# Shaping a nanobody against a ribbon-helix-helix protein

How does a binder grip a site where oily side chains lie among charged ones? Covering nonpolar groups releases water favorably, but burying a charge is costly unless it finds a partner. The target posing this problem is a ribbon-helix-helix domain-containing protein from Candidatus Paracaedibacteraceae. All structures and binding outcomes here are computed predictions, not measurements.

Target sequence: MSGIVKKSVDLFGHQTSVSMEKEFWAALDIIAKKDKKSIRQIILDVDTKRLQEGSVYNLSGSLRVHILEYILSECGPDEKNWNSFEKKYDTIF

Starting nanobody: QVQLQESGGGLVQTGGSLRLSCKASGRTISSFNLAWSRQAPGKQREFVASIMASDGTTYYSGSVKGRFTVSRDNAKETVYLQMNDLKPEDSAVYYCAADEFKDYYDLTGKNIYWGRGTQVTVSS

Folding the sequences together gives this model.
């Protein structure tokens, strides 16, 4: 079943939850592997940054934005790789 | 296995400072993300500060930012927490944590090593 997936996350003893569409969870898995970080570390990074900066987004929203910005940064300046981008992330879509 | 032992806790007056140390043994900690968390009686353990293995980036909870500084010394297998301008709400048992993040997909923290904790008490 597709849709919103809620997962519990342990951030060094602080329990929190993240709700994102399955496509965003899949993208996060790919990002974690490419960056050689655990999903928990990426979530901690985003959570602490959003709180430090006073973001208007909750954690899940901040993660979606992080994922979007990451993917856009992979497209390159001329968008020569748009077809490669779609294939690279086709396991999500 | 990694064993973690905190030290440096104690009683301090409001506005005072303490420096906590956490000594690791068993394995080198250079590949570990290191963190401090704390737990006051009747409350859930909460994140305080962390320092990344990869690039040394530090992160702080909002309640301690600007007052606490985390650092690491890999040669000494030690992580530190410098606590300045202490307040009564900082009173807690402080725990050192080490996480290698080897399981990219683990959300539960099952591979985190925890210390035994050191008590910090801040008096009015």
């Amino acid at each position: 079943m597709s849709g919103i997936v809620k997962k519990s996350v342990d951030l060094f003893g602080h329990q929190t939850s993240v709700s994102m569409e399955k496509e965003f969870w899949a993208a996060l898995d790919i990002i974690a592997k490419k960056d050689k970080k655990s999903i928990r570390q990426i979530i901690l990074d985003v959570d602490t940054k959003r709180l430090q900066e006073g973001s208007v987004y909750n954690l899940s929203g901040s993660l979606r934005v992080h994922i979007l910005e990451y993917i856009l940064s992979e497209c390159g300046p001329d968008e020569k790789n748009w077809n490669s981008f779609e294939k690279k992330y086709d396991t999500i879509f | 296995q990694v064993q973690l032992q905190e030290s440096g806790g104690g009683l301090v007056q409001t506005g005072g400072s303490l420096r906590l140390s956490c000594k690791a043994s068993g394995r080198t900690i250079s590949s570990f993300n290191l963190a401090w968390s704390r737990q006051a009686p009747g409350k859930q353990r909460e994140f305080v500060a962390s320092i990344m293995a990869s690039d040394g980036t530090t992160y702080y909870s909002g309640s301690v930012k600007g007052r606490f500084t985390v650092s690491r010394d890999n040669a000494k297998e030690t992580v530190y927490l410098q606590m300045n301008d202490l307040k009564p709400e900082d009173s807690a048992v402080y725990y050192c944590a080490a996480d290698e993040f080897k399981d990219y997909y683990d959300l539960t923290g099952k591979n985190i090593y925890w210390g035994r904790g050191t008590q910090v008490t801040v008096s009015s």

Numbering is sequential along each chain, rather than by an antibody scheme. Each step makes substitutions in the parent, the best binder so far.

## Phe101→Leu and Ile112→Phe

In the binder's CDR3 loop, Phe101 rests against target Ser38 and Gln41, and Ile112 against target Phe12 and Arg40. Is predicted binding weaker or stronger with leucine and phenylalanine in their places?

Neither, so the parent stays. Leu101 lies against target Lys36, Lys37 and Ser38, while Phe112 keeps the isoleucine's partners. Both positions remain hydrophobic, which may explain the tolerance.

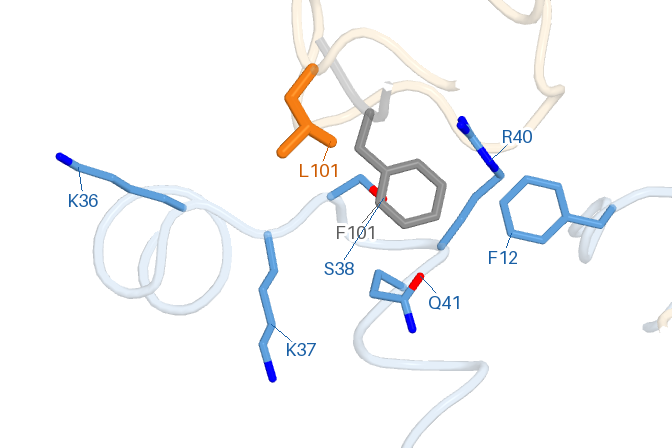
Phe101→Leu near target Lys36, Lys37, Ser38 and Gln41, with the old side chain gray, the new one orange and the target blue. Each close-up shows one of several predicted models, with close polar atoms joined by dashes; the discussion ignores those that don't recur across predictions.

## Phe101→Ala and Lys110→Asp

Alanine removes the ring beside target Ser38 and Gln41, and aspartate reverses the charge of CDR3's Lys110, which has no stable target contact. Does this improve predicted binding, or is it a liability?

It's neutral, and neither substitution is kept. Ala101 only grazes the target and Asp110 finds no partner, suggesting that the ring contributes little.

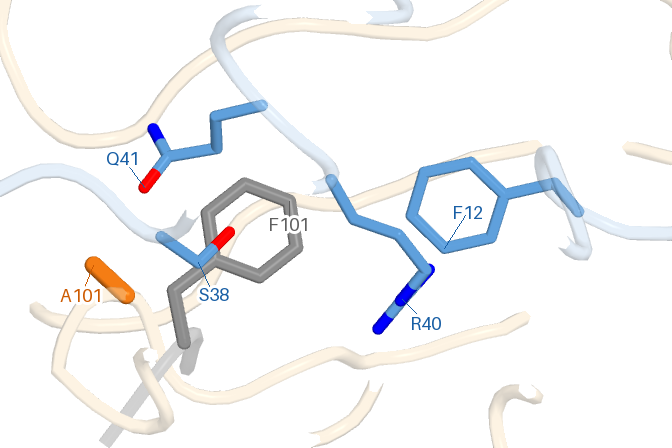
Phe101→Ala near target Ser38, Arg40 and Gln41.

## Phe101→Ala and Lys110→Glu

The same ring goes, but the unengaged Lys110 now becomes glutamate. Is the predicted effect beneficial, detrimental or neutral?

Neutral, leaving the parent unchanged. Ala101 brushes target Ser38, and Glu110 makes no lasting contact. Charge at 110 seems to matter little.

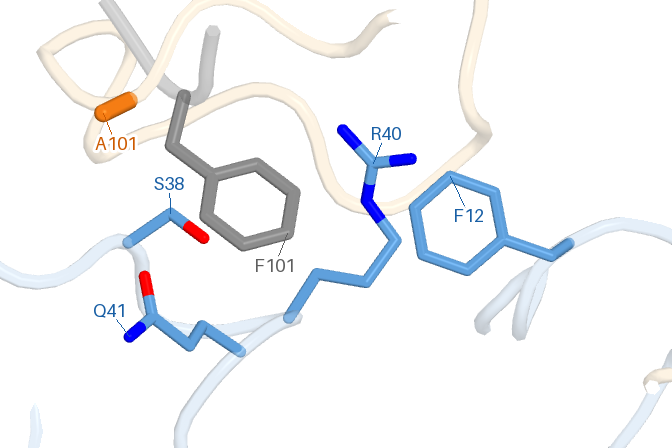
Phe101→Ala beside target Ser38 and Gln41.

## Tyr104→Phe and Thr108→Ala

Both CDR3 residues lose a hydroxyl. Tyr104 touches target Ala32, Lys36 and Lys37 and shares a backbone hydrogen bond with Ile39; Thr108 skims target Asp10 and Arg40. Is modelled binding weaker or stronger?

Neither, and the parent stands. Phe104 settles against target Lys33 and Lys37 without the backbone bond, and Ala108 still skims Asp10. Neither hydroxyl appears essential in this parent.

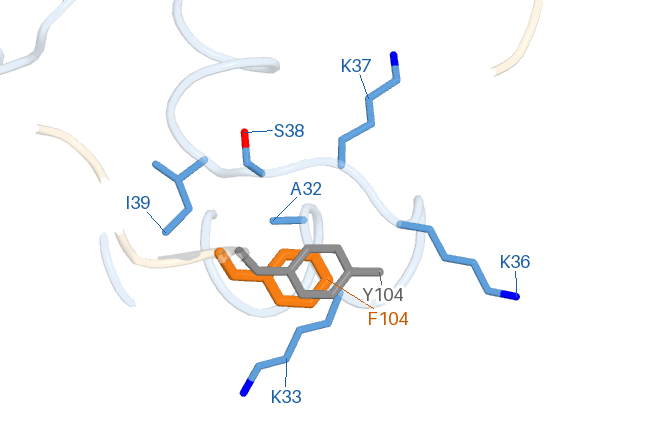
Tyr104→Phe near target Ala32, Lys33, Lys36, Lys37 and Ile39.

## Asp99→Glu and Gly109→Arg

In CDR3, Asp99 touches target Phe12 and forms a salt bridge with Arg40, while Gly109 grazes target Asp10 and Arg40. Are a longer acid and an added arginine predicted to help, or are they a liability?

They improve predicted binding and carry forward. Glu99 keeps those contacts, lies along Arg40 and hydrogen-bonds to target Ser38. Arg109 rests against Asp10, and the binder's Leu107 gains a backbone hydrogen bond to Arg40. Longer reach and complementary charge plausibly help, though the credit cannot be divided.

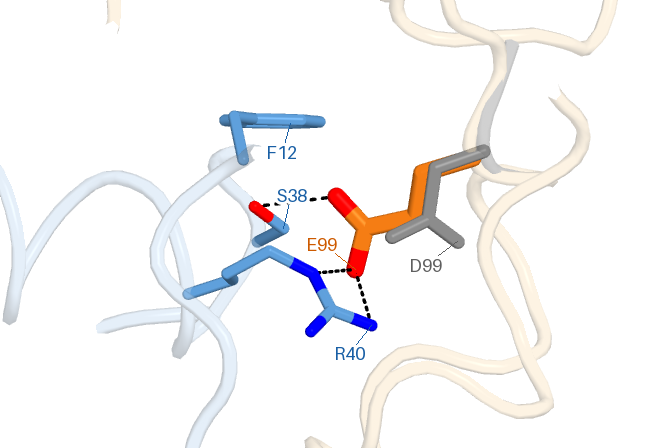
Asp99→Glu near target Phe12, Ser38 and Arg40, with the old binder overlaid on the new pose.

## Ser50→Thr and Glu99→His

CDR2's Ser50 hydrogen-bonds to target Gln41, and Glu99 engages target Phe12, Ser38 and Arg40. Are threonine and histidine expected to be beneficial, detrimental or neutral?

Strongly detrimental, so both are dropped. The model finds no reliable binding arrangement. Histidine cannot offer Arg40 a negative charge, a likely cost, but threonine's extra methyl could also interfere.

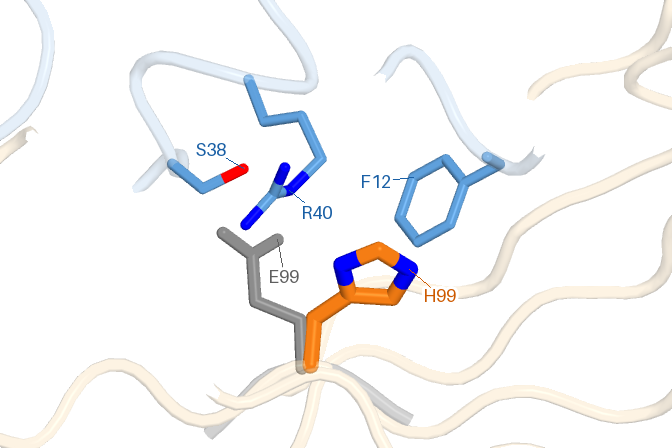
Glu99→His near target Phe12, Ser38 and Arg40, overlaid on the parent's pose.

## Tyr59→Ser and Tyr104→Ala

CDR2's Tyr59 now hydrogen-bonds to target Lys37 and leans on Gln41 and Asp45, while Tyr104 has no persistent contact. Is predicted binding weaker or stronger without both rings?

Stronger, and this becomes the parent. Ser59 only brushes the tyrosine's former partners, and Ala104 grazes target Ile39. These sparse contacts do not explain the gain.

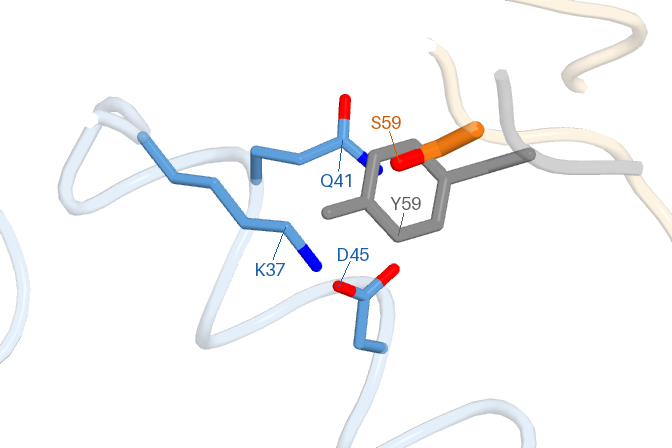
Tyr59→Ser near target Lys37, Gln41 and Asp45.

## Glu99→Asp and Ile112→Thr

Aspartate shortens the binder's reach toward target Ser38 and Arg40. Threonine replaces Ile112, which covers target Asp10, Phe12 and Arg40. Does the pair improve modelled binding, or is it a liability?

It's a severe liability and is discarded. No dependable pose emerges. A shorter acid and a smaller, polar residue at 112 could each loosen the hold around Arg40.

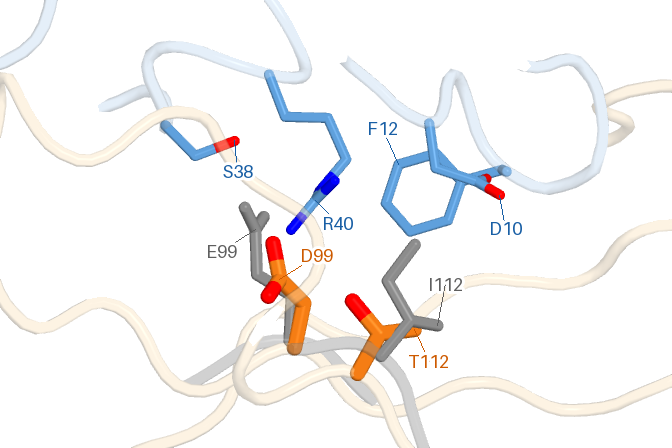
Glu99→Asp and Ile112→Thr near target Asp10, Phe12, Ser38 and Arg40, overlaid on the parent's pose.

## Asp55→Gly and Thr108→Ser

CDR2's Asp55 lightly touches target Lys36, and Thr108 now rests on target Ser8. Is trimming them to glycine and serine predicted to be beneficial, detrimental or neutral?

Highly detrimental, and the parent remains. The complex cannot be modelled with confidence. Such modest contacts hardly explain the loss, although glycine might make CDR2 too flexible.

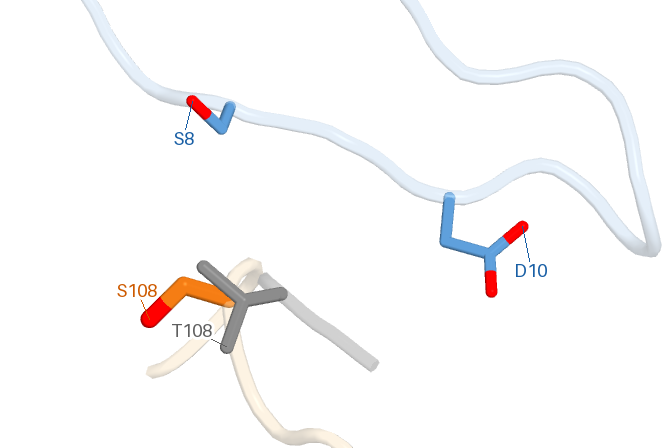
Thr108→Ser near target Ser8 and Asp10.

## Tyr105→Val and Asp106→Gly

In CDR3, Tyr105 lies against target Asp29 and hydrogen-bonds to it, while Asp106 skims target Arg40. Is predicted binding weaker or stronger with valine and glycine?

Much weaker, so neither is retained. The binder's placement becomes uncertain. Valine offers Asp29 neither a ring nor a polar group, and glycine may slacken the loop.

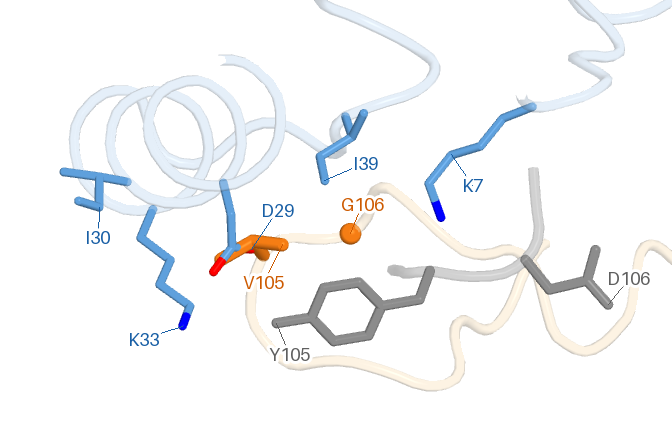
Tyr105→Val and Asp106→Gly near target Asp29, Lys33 and Ile39, overlaid on the parent's pose.

## Ser59→Asn and Leu107→Gly

Ser59 grazes target Lys37, Gln41 and Asp45. CDR3's Leu107 nestles against target Val9, Trp25, Ile39 and Arg40, its backbone bonding to Asp10 and Arg40. Do asparagine and glycine improve predicted binding, or are they a liability?

They're a major liability and are rejected. No convincing complex forms in the model. Leaving a hydrophobic patch unfilled is the likelier cause, though Asn59 is not tested alone.

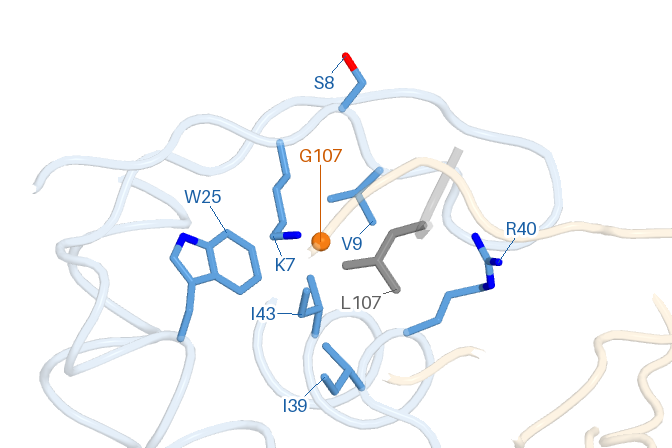
Leu107→Gly near target Val9, Trp25, Ile39 and Arg40, overlaid on the parent's pose.

## Ala35→Trp and Ser59→Ala

CDR1's Ala35 sits against target Phe12, while Ser59 lightly touches target Lys37, Gln41 and Asp45. Is the computed effect of tryptophan and alanine beneficial, detrimental or neutral?

Severely detrimental; the parent is kept. The model cannot settle on a pose. Tryptophan probably takes space that Phe12 needs, although the lost serine hydroxyl may contribute.

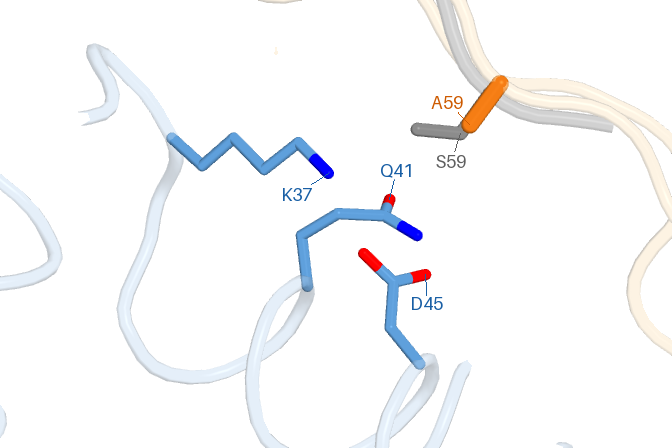
Ser59→Ala near target Lys37, Gln41 and Asp45, overlaid on the parent's pose.

## Leu107→Trp and Arg109→Ser

Tryptophan replaces the leucine against target Val9, Trp25, Ile39 and Arg40, and serine replaces the arginine on target Asp10. Is binding expected to be weaker or stronger?

Weaker, so the parent holds. Trp107 reaches target Lys7 but loses Trp25 and the backbone bond to Asp10. Ser109 still touches Asp10, without a complementary charge. Poorer fit, lost charge or both may be responsible.

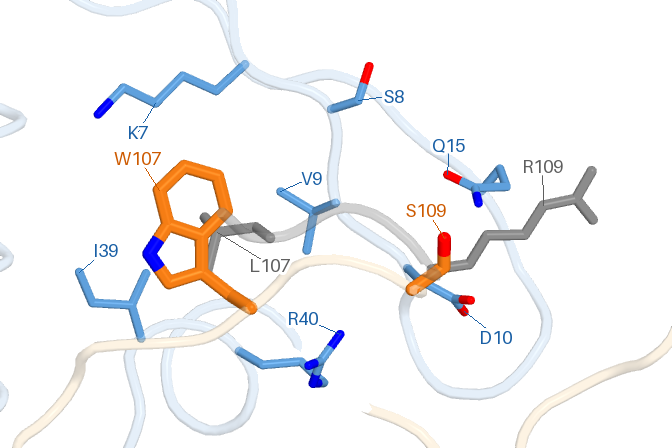
Leu107→Trp and Arg109→Ser near target Lys7, Val9, Asp10, Ile39 and Arg40.

## Glu99→Asp and Arg109→Gly

Glu99 engages target Ser38 and Arg40, and Arg109 meets target Asp10. Does restoring the starting residues improve predicted binding, or is it a liability?

It's a large liability, and the reversal is dropped. Asp99 keeps the salt bridge but misses Ser38, and Gly109 only skims Asp10 and Arg40. The binder's Ser50 and Ser54 also lose hydrogen bonds to target Gln41 and Lys36. The longer pair may help seat CDR2 as well.

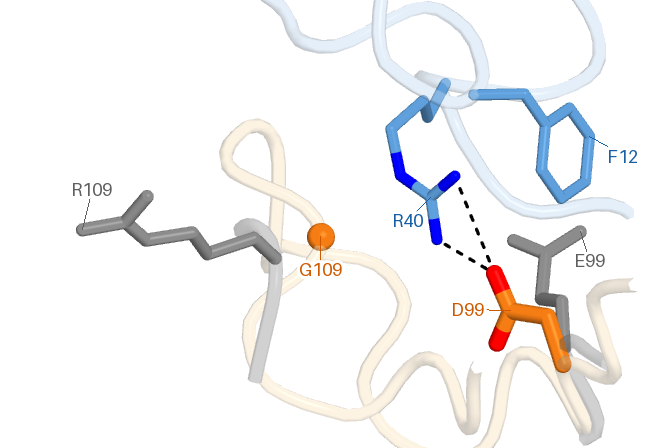
Glu99→Asp and Arg109→Gly near target Phe12 and Arg40, with the old binder overlaid on the new pose.

## Ser54→Arg and Asp106→Phe

CDR2's Ser54 touches target Lys36 and hydrogen-bonds to its backbone, while Asp106 brushes target Arg40. Are arginine and phenylalanine predicted to be beneficial, detrimental or neutral?

Very detrimental, and both are set aside. No trustworthy pose results. Arginine brings bulk and like charge toward Lys36, while phenylalanine removes an acid near Arg40; either could hurt.

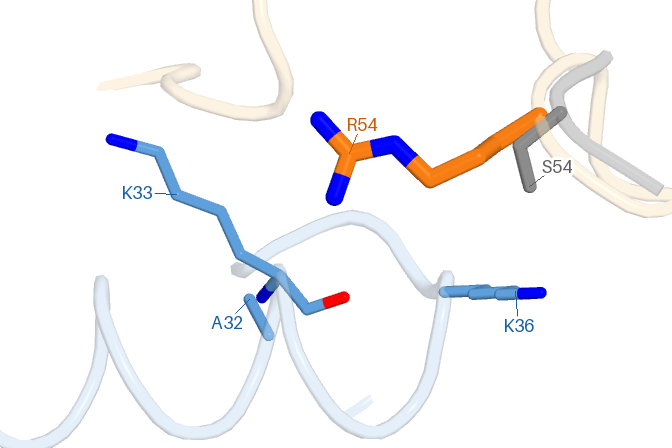
Ser54→Arg near target Ala32, Lys33 and Lys36, overlaid on the parent's pose.

## Ala35→Val and Arg109→Val

Ala35 contacts target Phe12, and Arg109 contacts target Asp10. Is modelled binding weaker or stronger with valine at both?

Far weaker, so the parent continues. The model cannot place the binder reliably. Even a small branch may crowd Phe12, and Val109 cannot complement Asp10's charge.

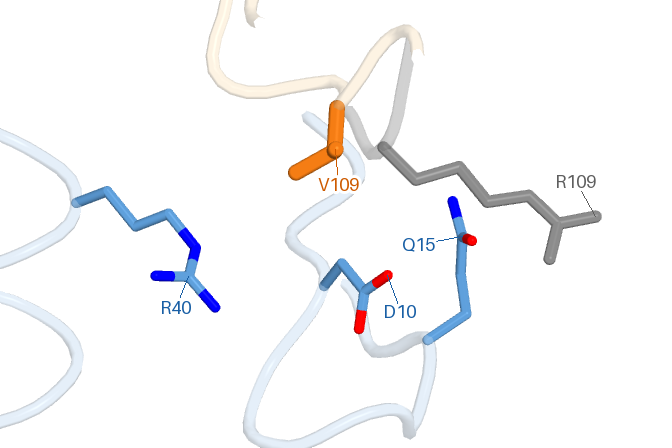
Arg109→Val near target Asp10, Gln15 and Arg40.

## Ser50→Ile and Ile112→Ser

This exchanges the serine bonded to target Gln41 with the isoleucine covering target Asp10, Phe12 and Arg40. Does it improve predicted binding, or is it a liability?

It's a serious liability and goes no further. Ile50 touches Phe12 but cannot supply the hydrogen bond, while the binder's Phe47 loses contact with Phe12. Ser112 merely grazes Arg40. Polar and oily groups both seem misplaced.

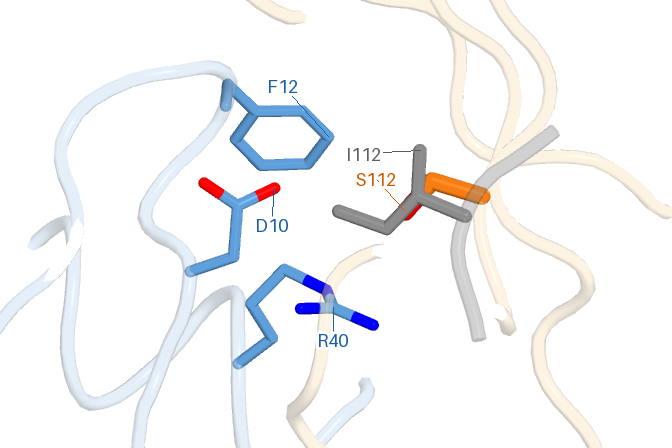
Ile112→Ser near target Asp10, Phe12 and Arg40.

## Phe101→Leu and Tyr105→His

Phe101 has no consistent contact in this parent, and Tyr105 touches and hydrogen-bonds to target Asp29. Are leucine and histidine expected to be beneficial, detrimental or neutral?

Beneficial, and both are adopted. Leu101 stays unengaged, while His105 rests on Asp29 without the hydrogen bond. The binder's Gln44 and Thr57 gain contacts with target His14 and Lys37, respectively. A smaller polar ring may allow better seating, but neither substitution is isolated.

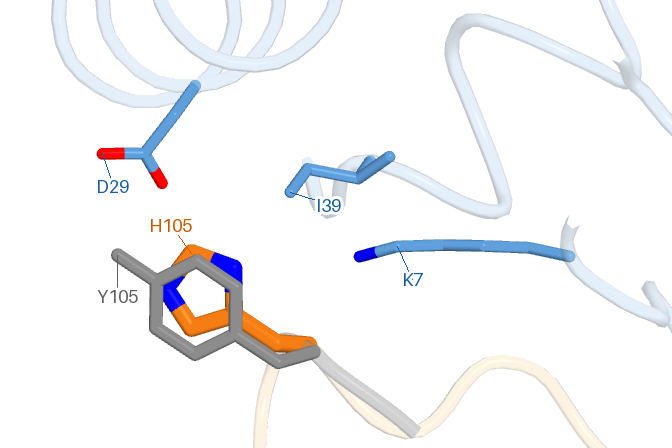
Tyr105→His near target Lys7, Asp29 and Ile39.

## Ala35→Lys and Ser59→Tyr

Lysine replaces the alanine against target Phe12, and tyrosine returns where Ser59 skims target Lys37, Gln41 and Asp45. Is predicted binding weaker or stronger?

Much weaker, and the parent stays. No credible pose is found. Earlier designs accommodate Tyr59, so suspicion falls mainly on a long, charged lysine beside Phe12.

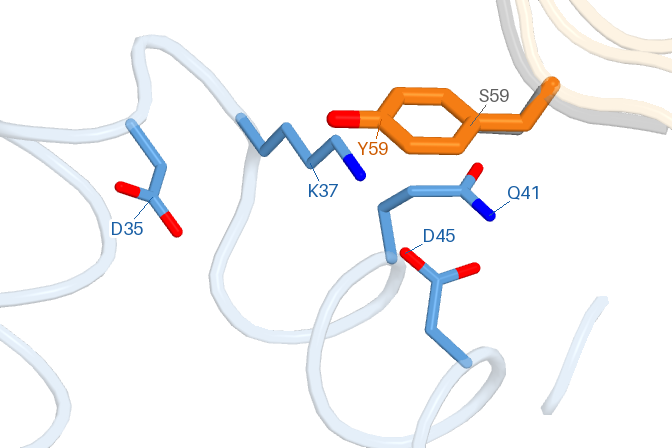
Ser59→Tyr near target Lys37, Gln41 and Asp45, overlaid on the parent's pose.

## What does this target want from a binder?

The best design carries Tyr59→Ser, Asp99→Glu, Phe101→Leu, Tyr104→Ala, Tyr105→His and Gly109→Arg. It is predicted to bind far better than the start, with a confidently modelled interface.

Final sequence: QVQLQESGGGLVQTGGSLRLSCKASGRTISSFNLAWSRQAPGKQREFVASIMASDGTTSYSGSVKGRFTVSRDNAKETVYLQMNDLKPEDSAVYYCAAEELKDAHDLTRKNIYWGRGTQVTVSS

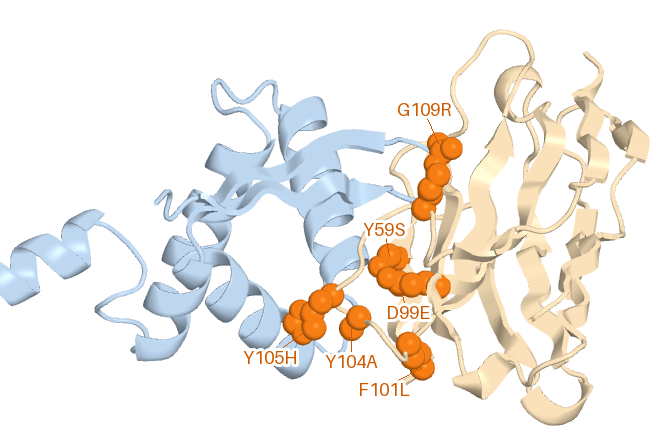
The whole final complex, with the target pale blue, the binder pale orange and side chains that differ from the start as orange spheres.

The predictions favor a nonpolar cradle for target Phe12, built from the binder's Ala35, Phe47, Ala97, Ile112 and Trp114, with position 35 small and 112 large and hydrophobic. Leucine at 107 suits the target's Val9, Trp25 and Ile39 patch, while its backbone bonds to Asp10 and Arg40.

Around these, the predictions favor matched polar groups: Glu99 for target Ser38 and Arg40, Arg109 for target Asp10 and Gln15, and a polar ring at 105 for target Asp29. Serines at 50 and 54 supply hydrogen bonds to target Gln41 and the Lys36 backbone. Positions 101, 104 and 110 appear more forgiving.

Because substitutions come in pairs, individual rules remain inferences. The models argue against bulk at 35, 50 or 54, glycine at 55, 106 or 107, small polar residues at 112, and giving up the Glu99 and Arg109 pair.